User: The target is an antibiotic biosynthesis monooxygenase from Cytophagales, or possibly one domain of it.

Target sequence: MSIQVFTVASLEAKEGKLEELKQILVGLAEKTRQEKGNIEYLIIEDPSKPHSLFSIEKWENEEAESKHWKTPHLKDTLAKAEGLLAGEPTMHINKGNLLF

Starting nanobody sequence: QVQLQESGGGLVAAGGSLRLSCAASGNIIRNYAMGWYRQAPGKERELVASILSPDLTNYADSVKGRFTISRDNAKNTVYLAMASLKPEDTAVYYCAALSRYWFVLGLGTPSSVKYWGQGTQVTVSS

Folding the sequences together gives this model.
């Protein structure tokens, strides 16, 4: 079994910017799912955190996840998001074997 | 306790080498891009090198070809191997953690840094 990568990221929108941030993150997800080695790329919202959006990601291996950070679509998305974010995004990355 | 702690600084002759180490908490190493900054007397703190992964690194033009940044995630440590040292490299060197997002955008100014180390002095003598 290869070591898979599981990521949860949190992004908080500035006042009045949530819908714009949502649109650009959904676009990112659509392109990211076309990358070799992306298994899952979800964008979700939590009603109890009304200004935040979250990504839930699964990557086949470390190489695939590393290559994602070099893609033009990620860089372009982050450039558009910079003015929409209330602060630094956070992320938690875990690497391991899926147990079920 | 401190989240980033540098070691390996000291006095070295011009043309010499040093290797700086930065001990980091495991959650910092996992979730952030890492970097080294330096501040010479009377100057602003400047980015020296930063790293997200072995093939995603940035270097200041003044150190390219002489310095190498690396990270060992199993040991929660970031390194700066400095070779061909010049008196102009004399500074306090700081380990730093910055958002992966700011790293990708090339935002390496000191205001982009989330966590700073305490600094270690490097002095290069003629």

Where is the site?

Reply: It spans a helical stretch, a loop and a strand, from target Glu65 to Lys95. Every structure and binding outcome here is computed, not measured. Numbering runs sequentially along each chain, with no antibody scheme. Each mutant is compared with the template, the best design so far.

User: Predict the consequence of binder Val104 to Asp, in CDR3.

Reply: Probably much weaker engagement. Valine rests against target Trp69, Lys75 and Leu78, whereas the mutant has no reliable pose. Burying a carboxylate on that largely greasy surface is presumably costly.

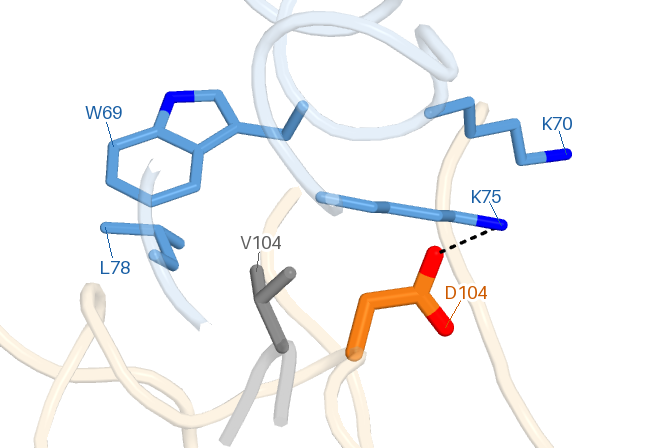
Val104 to Asp near target Trp69, Lys75 and Leu78, with the old side chain gray, the new one orange and target residues blue. The close-ups each come from a single predicted structure, whose polar contacts are dashed; some don't hold up in repeat predictions, and the text doesn't count them.

User: How would the binder fare with Leu56 to Lys in CDR2 and Leu107 to Asn in CDR3?

Reply: Likely far worse. Leu56 lies against target Trp69 and Lys70, Leu107 only grazes target Glu82, and the mutant cannot be placed with confidence. A lysine beside Lys70 may be repelled, though either mutation could be responsible.

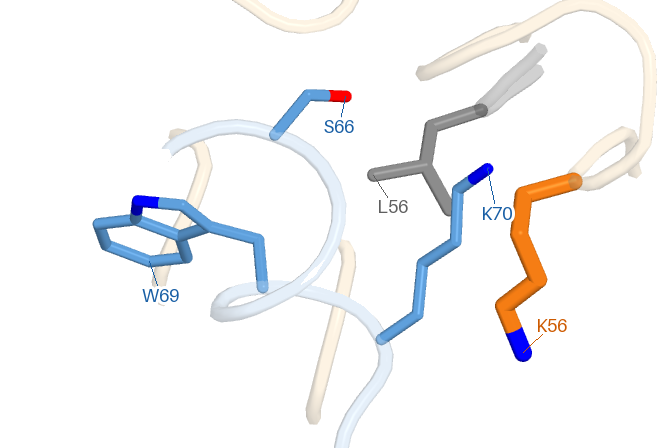
Leu56 to Lys near target Ser66, Trp69 and Lys70.

User: What is the expected effect of Tyr101 to Phe, in CDR3?

Reply: Essentially none is expected, so tyrosine stays. Both rings nestle against target Trp69, Leu78, Pro89 and Met91, suggesting that the hydroxyl is dispensable.

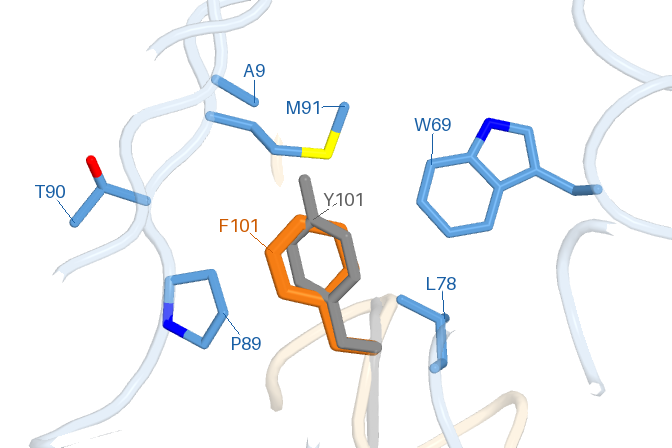
Tyr101 to Phe among target Trp69, Leu78, Pro89 and Met91.

User: Which way does affinity move with Ser112 to Arg, in CDR3?

Reply: Upward, in the prediction. Serine merely brushes target Glu88, while the longer, positive arginine forms a salt bridge with target Glu82, plausibly suiting this acidic patch. Arg112 joins the template.

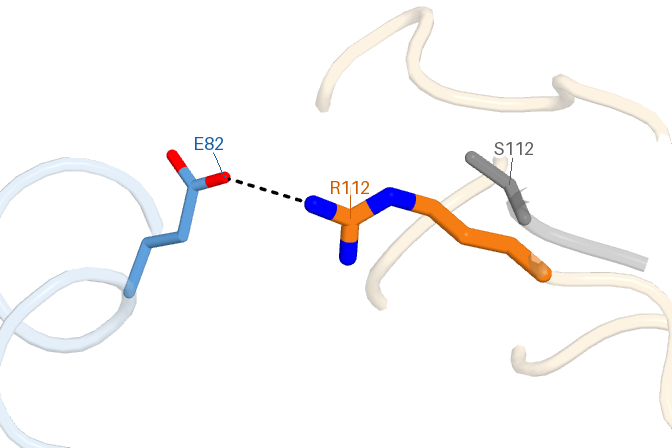
Ser112 to Arg near target Glu82.

User: After Tyr101 to His, is binding more or less avid?

Reply: Neither, as modelled, and tyrosine stays. Histidine keeps the contacts with target Leu78, Pro89 and Met91 and adds Trp69, while binder Trp102 picks up target Glu82. A smaller, more polar ring apparently serves too.

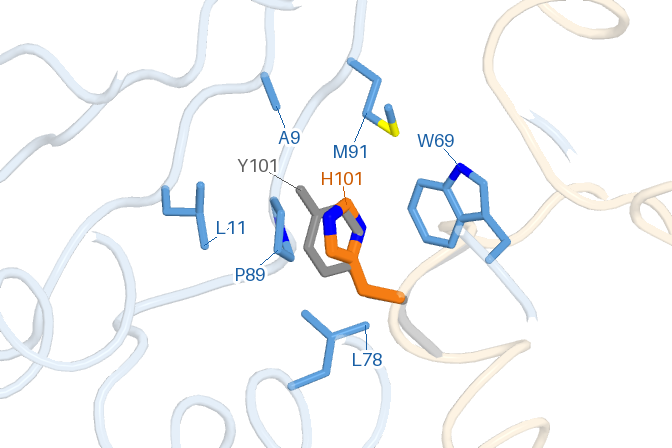
Tyr101 to His among target Trp69, Leu78, Pro89 and Met91.

User: Would Tyr32 to Ala, in CDR1, be preferred over the template?

Reply: No, the template is predicted to bind far better. Tyrosine only skims target Glu88, and alanine makes no lasting contact. Binder Arg100 loses target Met91, although binder Asn31 and Ser99 gain contacts. These shifts hardly explain the drop; perhaps the ring braces the binding loops.

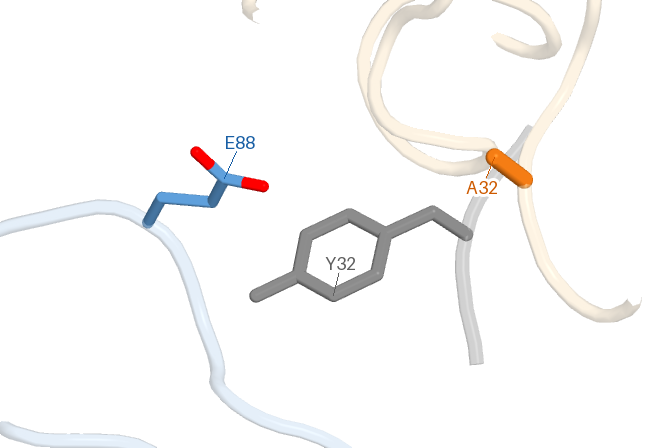
Tyr32 to Ala near target Glu88.

User: What follows from Asp55 to Tyr, in CDR2, with Tyr101 to Lys?

Reply: Probably much weaker engagement. Position 55 trades a salt bridge with target Lys70 for packing on target Glu63 and Ser66. Lys101 pairs with target Glu82 but abandons Leu78, Pro89 and Met91, and binder Leu56, Trp102 and Leu105 each lose some packing. The new salt bridge seems poor compensation, though the blame cannot be divided.

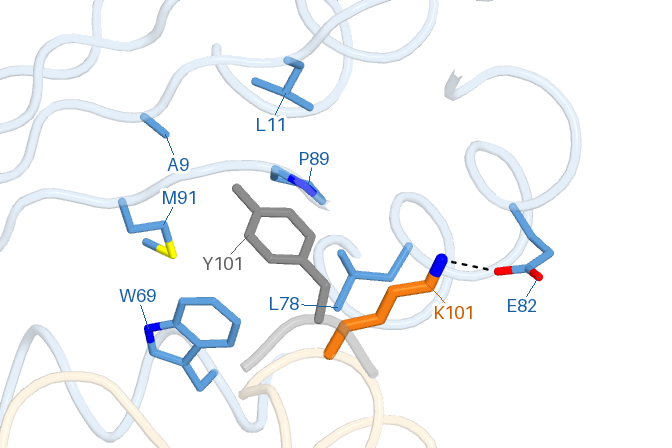
Tyr101 to Lys near target Leu78, Glu82, Pro89 and Met91.

User: How would Ser99 to Arg with Leu107 to Phe, both in CDR3, compare?

Reply: Likely far worse. Arg99 adds a salt bridge to serine's contact with target Glu88, and Phe107 settles onto target Glu82, but binder Arg100 loses target Met91. The added bulk may displace the loop, though the contacts leave the cause unclear.

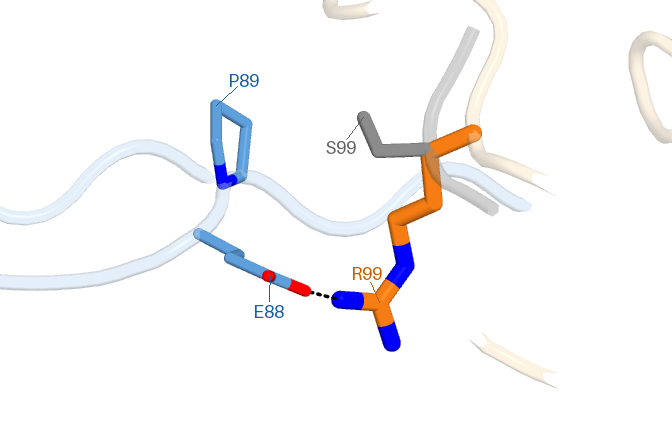
Ser99 to Arg near target Glu88 and Pro89.

User: What should I expect from Arg100 to Leu, in CDR3?

Reply: It is expected to diminish binding sharply. Arginine forms a salt bridge with target Glu65 and lies along Trp69 and Met91; with leucine, no dependable pose emerges. The position seems to need reach and charge as well as a nonpolar surface.

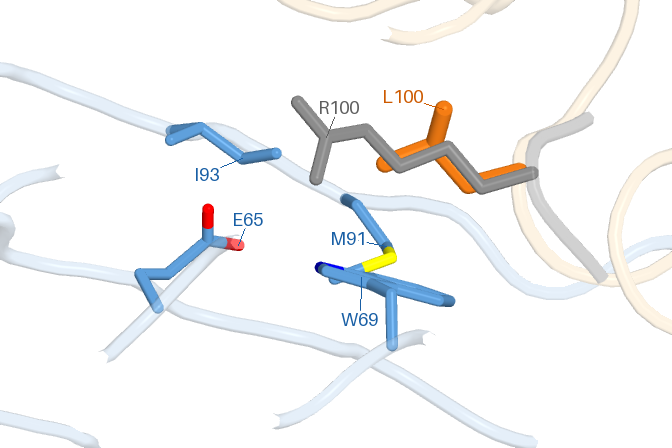
Arg100 to Leu near target Glu65, Trp69, Met91 and Ile93.

User: Where does affinity go with Arg112 to Lys?

Reply: Predicted affinity stays about level, so arginine remains. Lysine holds no steady contact, giving up the salt bridge to target Glu82. Positive charge near the acidic patch may therefore matter more than that particular pairing.

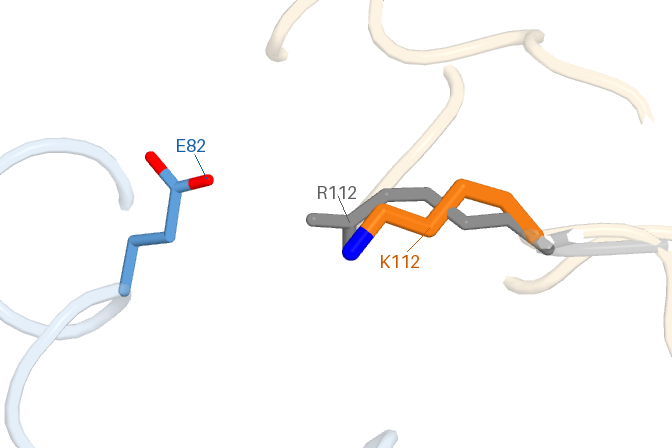
Arg112 to Lys near target Glu82.

User: With Arg30 to Ile in CDR1 and Leu52 to Tyr in CDR2, is binding more or less avid?

Reply: Much less avid, the prediction suggests. Ile30 still touches target Ile93 but lacks arginine's hydrogen bond to its backbone. Tyr52 keeps leucine's contact with target Trp69, adds Ser66 and hydrogen-bonds to Glu65. It may crowd the site, but the contacts do not settle this.

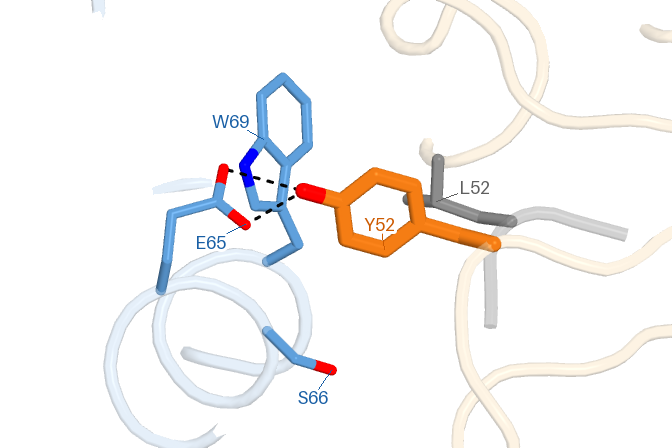
Leu52 to Tyr near target Glu65, Ser66 and Trp69.

User: Would Arg30 to Ile with Leu56 to Phe be preferred?

Reply: Yes, it is predicted to bind better, and both mutations enter the template. Ile30 again keeps the packing on target Ile93 without the hydrogen bond. Phe56 covers target Trp69 and Lys70, as leucine does, perhaps more fully, and binder Asp55 gains a backbone hydrogen bond to Lys70. Neither mutation earns sole credit, but Tyr52 now looks the likelier culprit in the previous mutant.

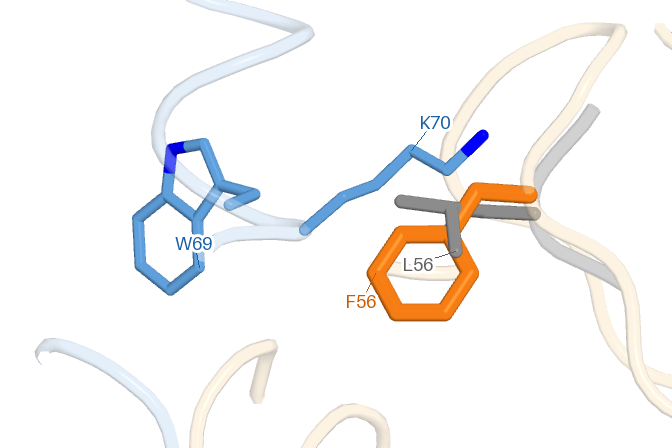
Leu56 to Phe against target Trp69 and Lys70.

User: Predict the consequence of Ile28 to Thr, in CDR1, with Tyr101 to His.

Reply: Probably no real change, and neither is kept. Position 28 has no stable contact either way. In this template Tyr101 touches target Leu78, Glu82, Leu85 and Pro89 and hydrogen-bonds to the Glu82 backbone. Histidine exchanges Glu82 and Leu85 for Trp69 and Met91, and gains and losses among its neighbors appear to cancel.

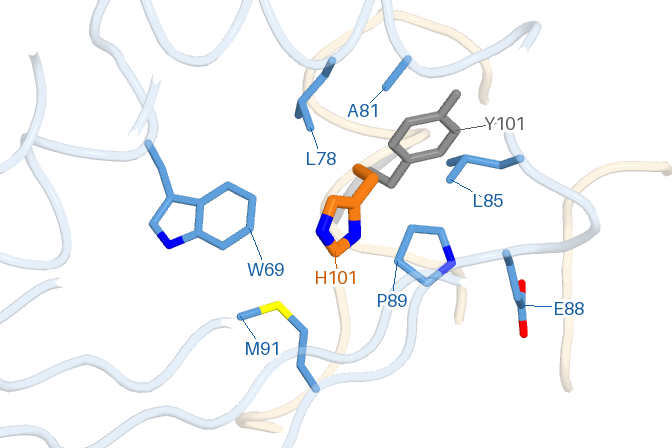
Tyr101 to His near target Trp69, Leu78, Leu85, Pro89 and Met91.

User: How would the binder fare with Asn31 to Tyr, in CDR1, and Phe56 to Val?

Reply: Likely far worse. Tyr31 retains the hydrogen bond to the target Ile93 backbone and adds packing on His92 and Ile93, but binder Ile30 loses its hold there. Val56 keeps target Lys70 and loses Trp69, perhaps being too short. Hydrogen bonds from binder Asp55 and Trp102 also vanish, and either mutation could contribute.

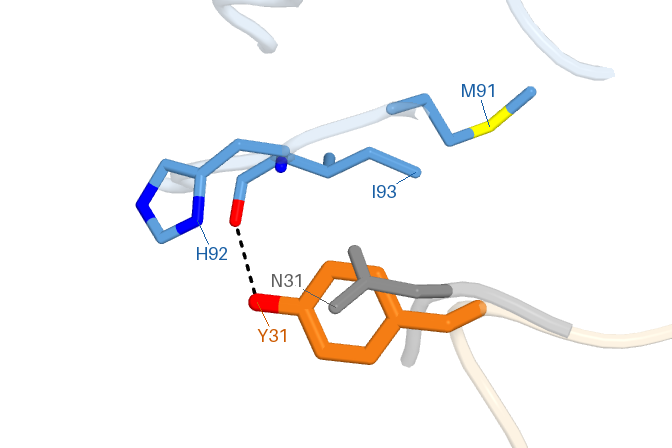
Asn31 to Tyr near target Met91, His92 and Ile93.

User: What is the expected effect of Ser53 to His in CDR2 with Leu105 to Trp in CDR3?

Reply: A large loss of binding is expected. His53 hydrogen-bonds to target Glu65 in place of Ser66, which it now just leans on. Trp105 adds target Lys75 to leucine's partners, Leu78 and Ala79, while binder Tyr101 loses its hydrogen bond to the target Glu82 backbone. Either larger side chain might disturb the fit.

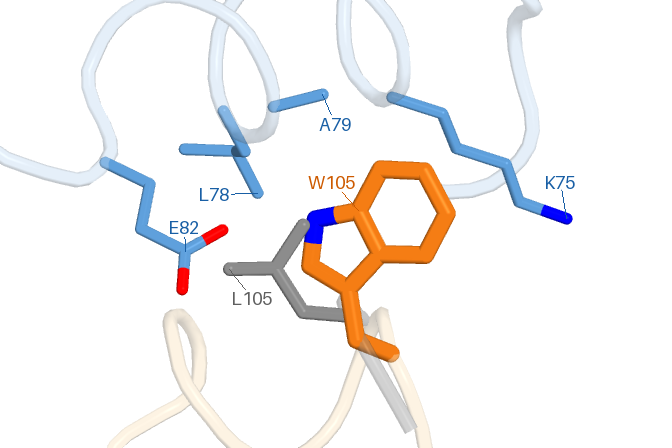
Leu105 to Trp near target Lys75, Leu78, Ala79 and Glu82.

User: Which way does affinity move with Asn58 to Lys, in CDR2, and Leu107 to Lys?

Reply: Upward, as computed, and the template takes both. Position 58 has no steady contact before or after. Where leucine only grazes target Glu82, Lys107 lies against it and forms a salt bridge, and binder Trp102 also gains contact with it. That pairing is a plausible cause, though Lys58 may help indirectly.

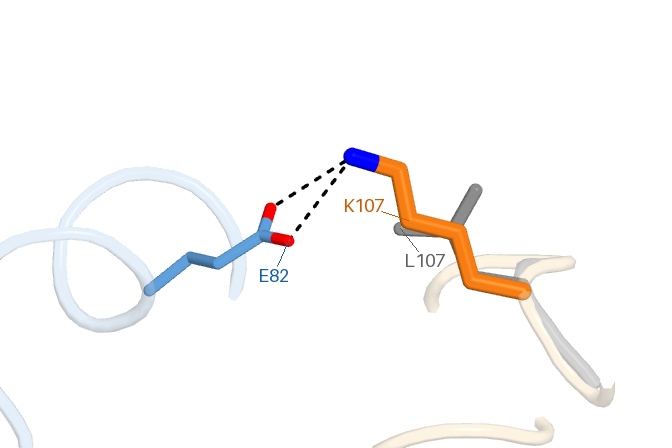
Leu107 to Lys near target Glu82.

User: After Ile30 to Phe and Leu105 to Phe, is binding more or less avid?

Reply: Far less avid, by prediction. Phe30 shifts from target Ile93 to Lys95, and Phe105 adds target Glu82 to Leu78 and Ala79. Binder Ser99 and Arg100 gain contacts, but Asp55 loses its salt bridge to target Lys70 and Tyr101 lets go of Glu82. One or both rings may push the binder out of position.

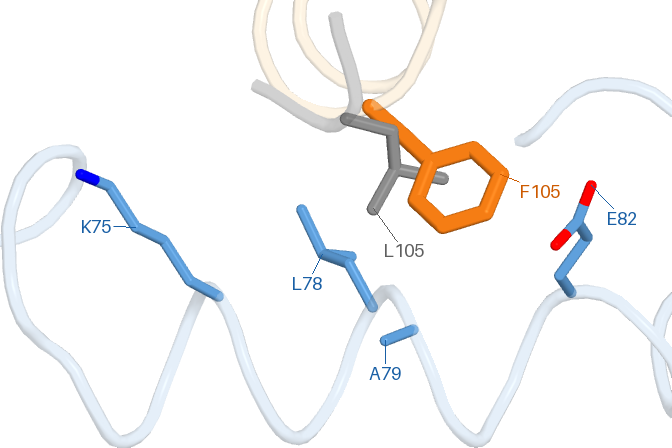
Leu105 to Phe near target Lys75, Leu78, Ala79 and Glu82.

User: Which design is best overall?

Reply: The template carrying Arg30 to Ile, Leu56 to Phe, Asn58 to Lys, Leu107 to Lys and Ser112 to Arg. It is predicted to bind far better than the start, with a confidently modelled interface.

Final sequence: QVQLQESGGGLVAAGGSLRLSCAASGNIIINYAMGWYRQAPGKERELVASILSPDFTKYADSVKGRFTISRDNAKNTVYLAMASLKPEDTAVYYCAALSRYWFVLGKGTPSRVKYWGQGTQVTVSS

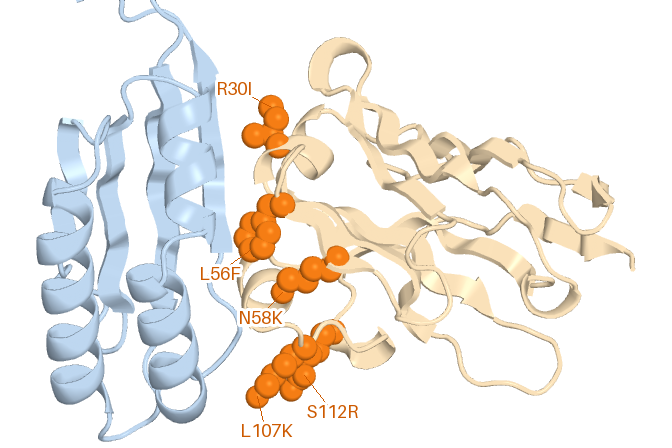
The whole final complex, with the target pale blue, the binder pale orange and side chains that differ from the start as orange spheres.

User: What does this target want from a binder?

Reply: The predictions favor a nonpolar center bordered by complementary charges. Around target Trp69, Leu78 and Pro89, that means valine at binder 104 and a ring at 101, whether Tyr, Phe or His. Binder Arg100 should reach target Glu65, and Tyr32 is worth keeping despite its slight contact. Positive side chains are favored near target Glu82: Arg or Lys at binder 112 and probably Lys at 107.

Evidence from paired mutations is less certain, but supports binder Leu52 and Phe56 on target Trp69, Asp55 opposite Lys70, Leu105 on Leu78 and Ala79, and Ile30 and Asn31 at Ile93. The predictions argue against putting charge in the nonpolar center, and suggest caution with extra bulk at binder 31, 52, 53, 99 and 105, where new contacts accompany much weaker modelled binding.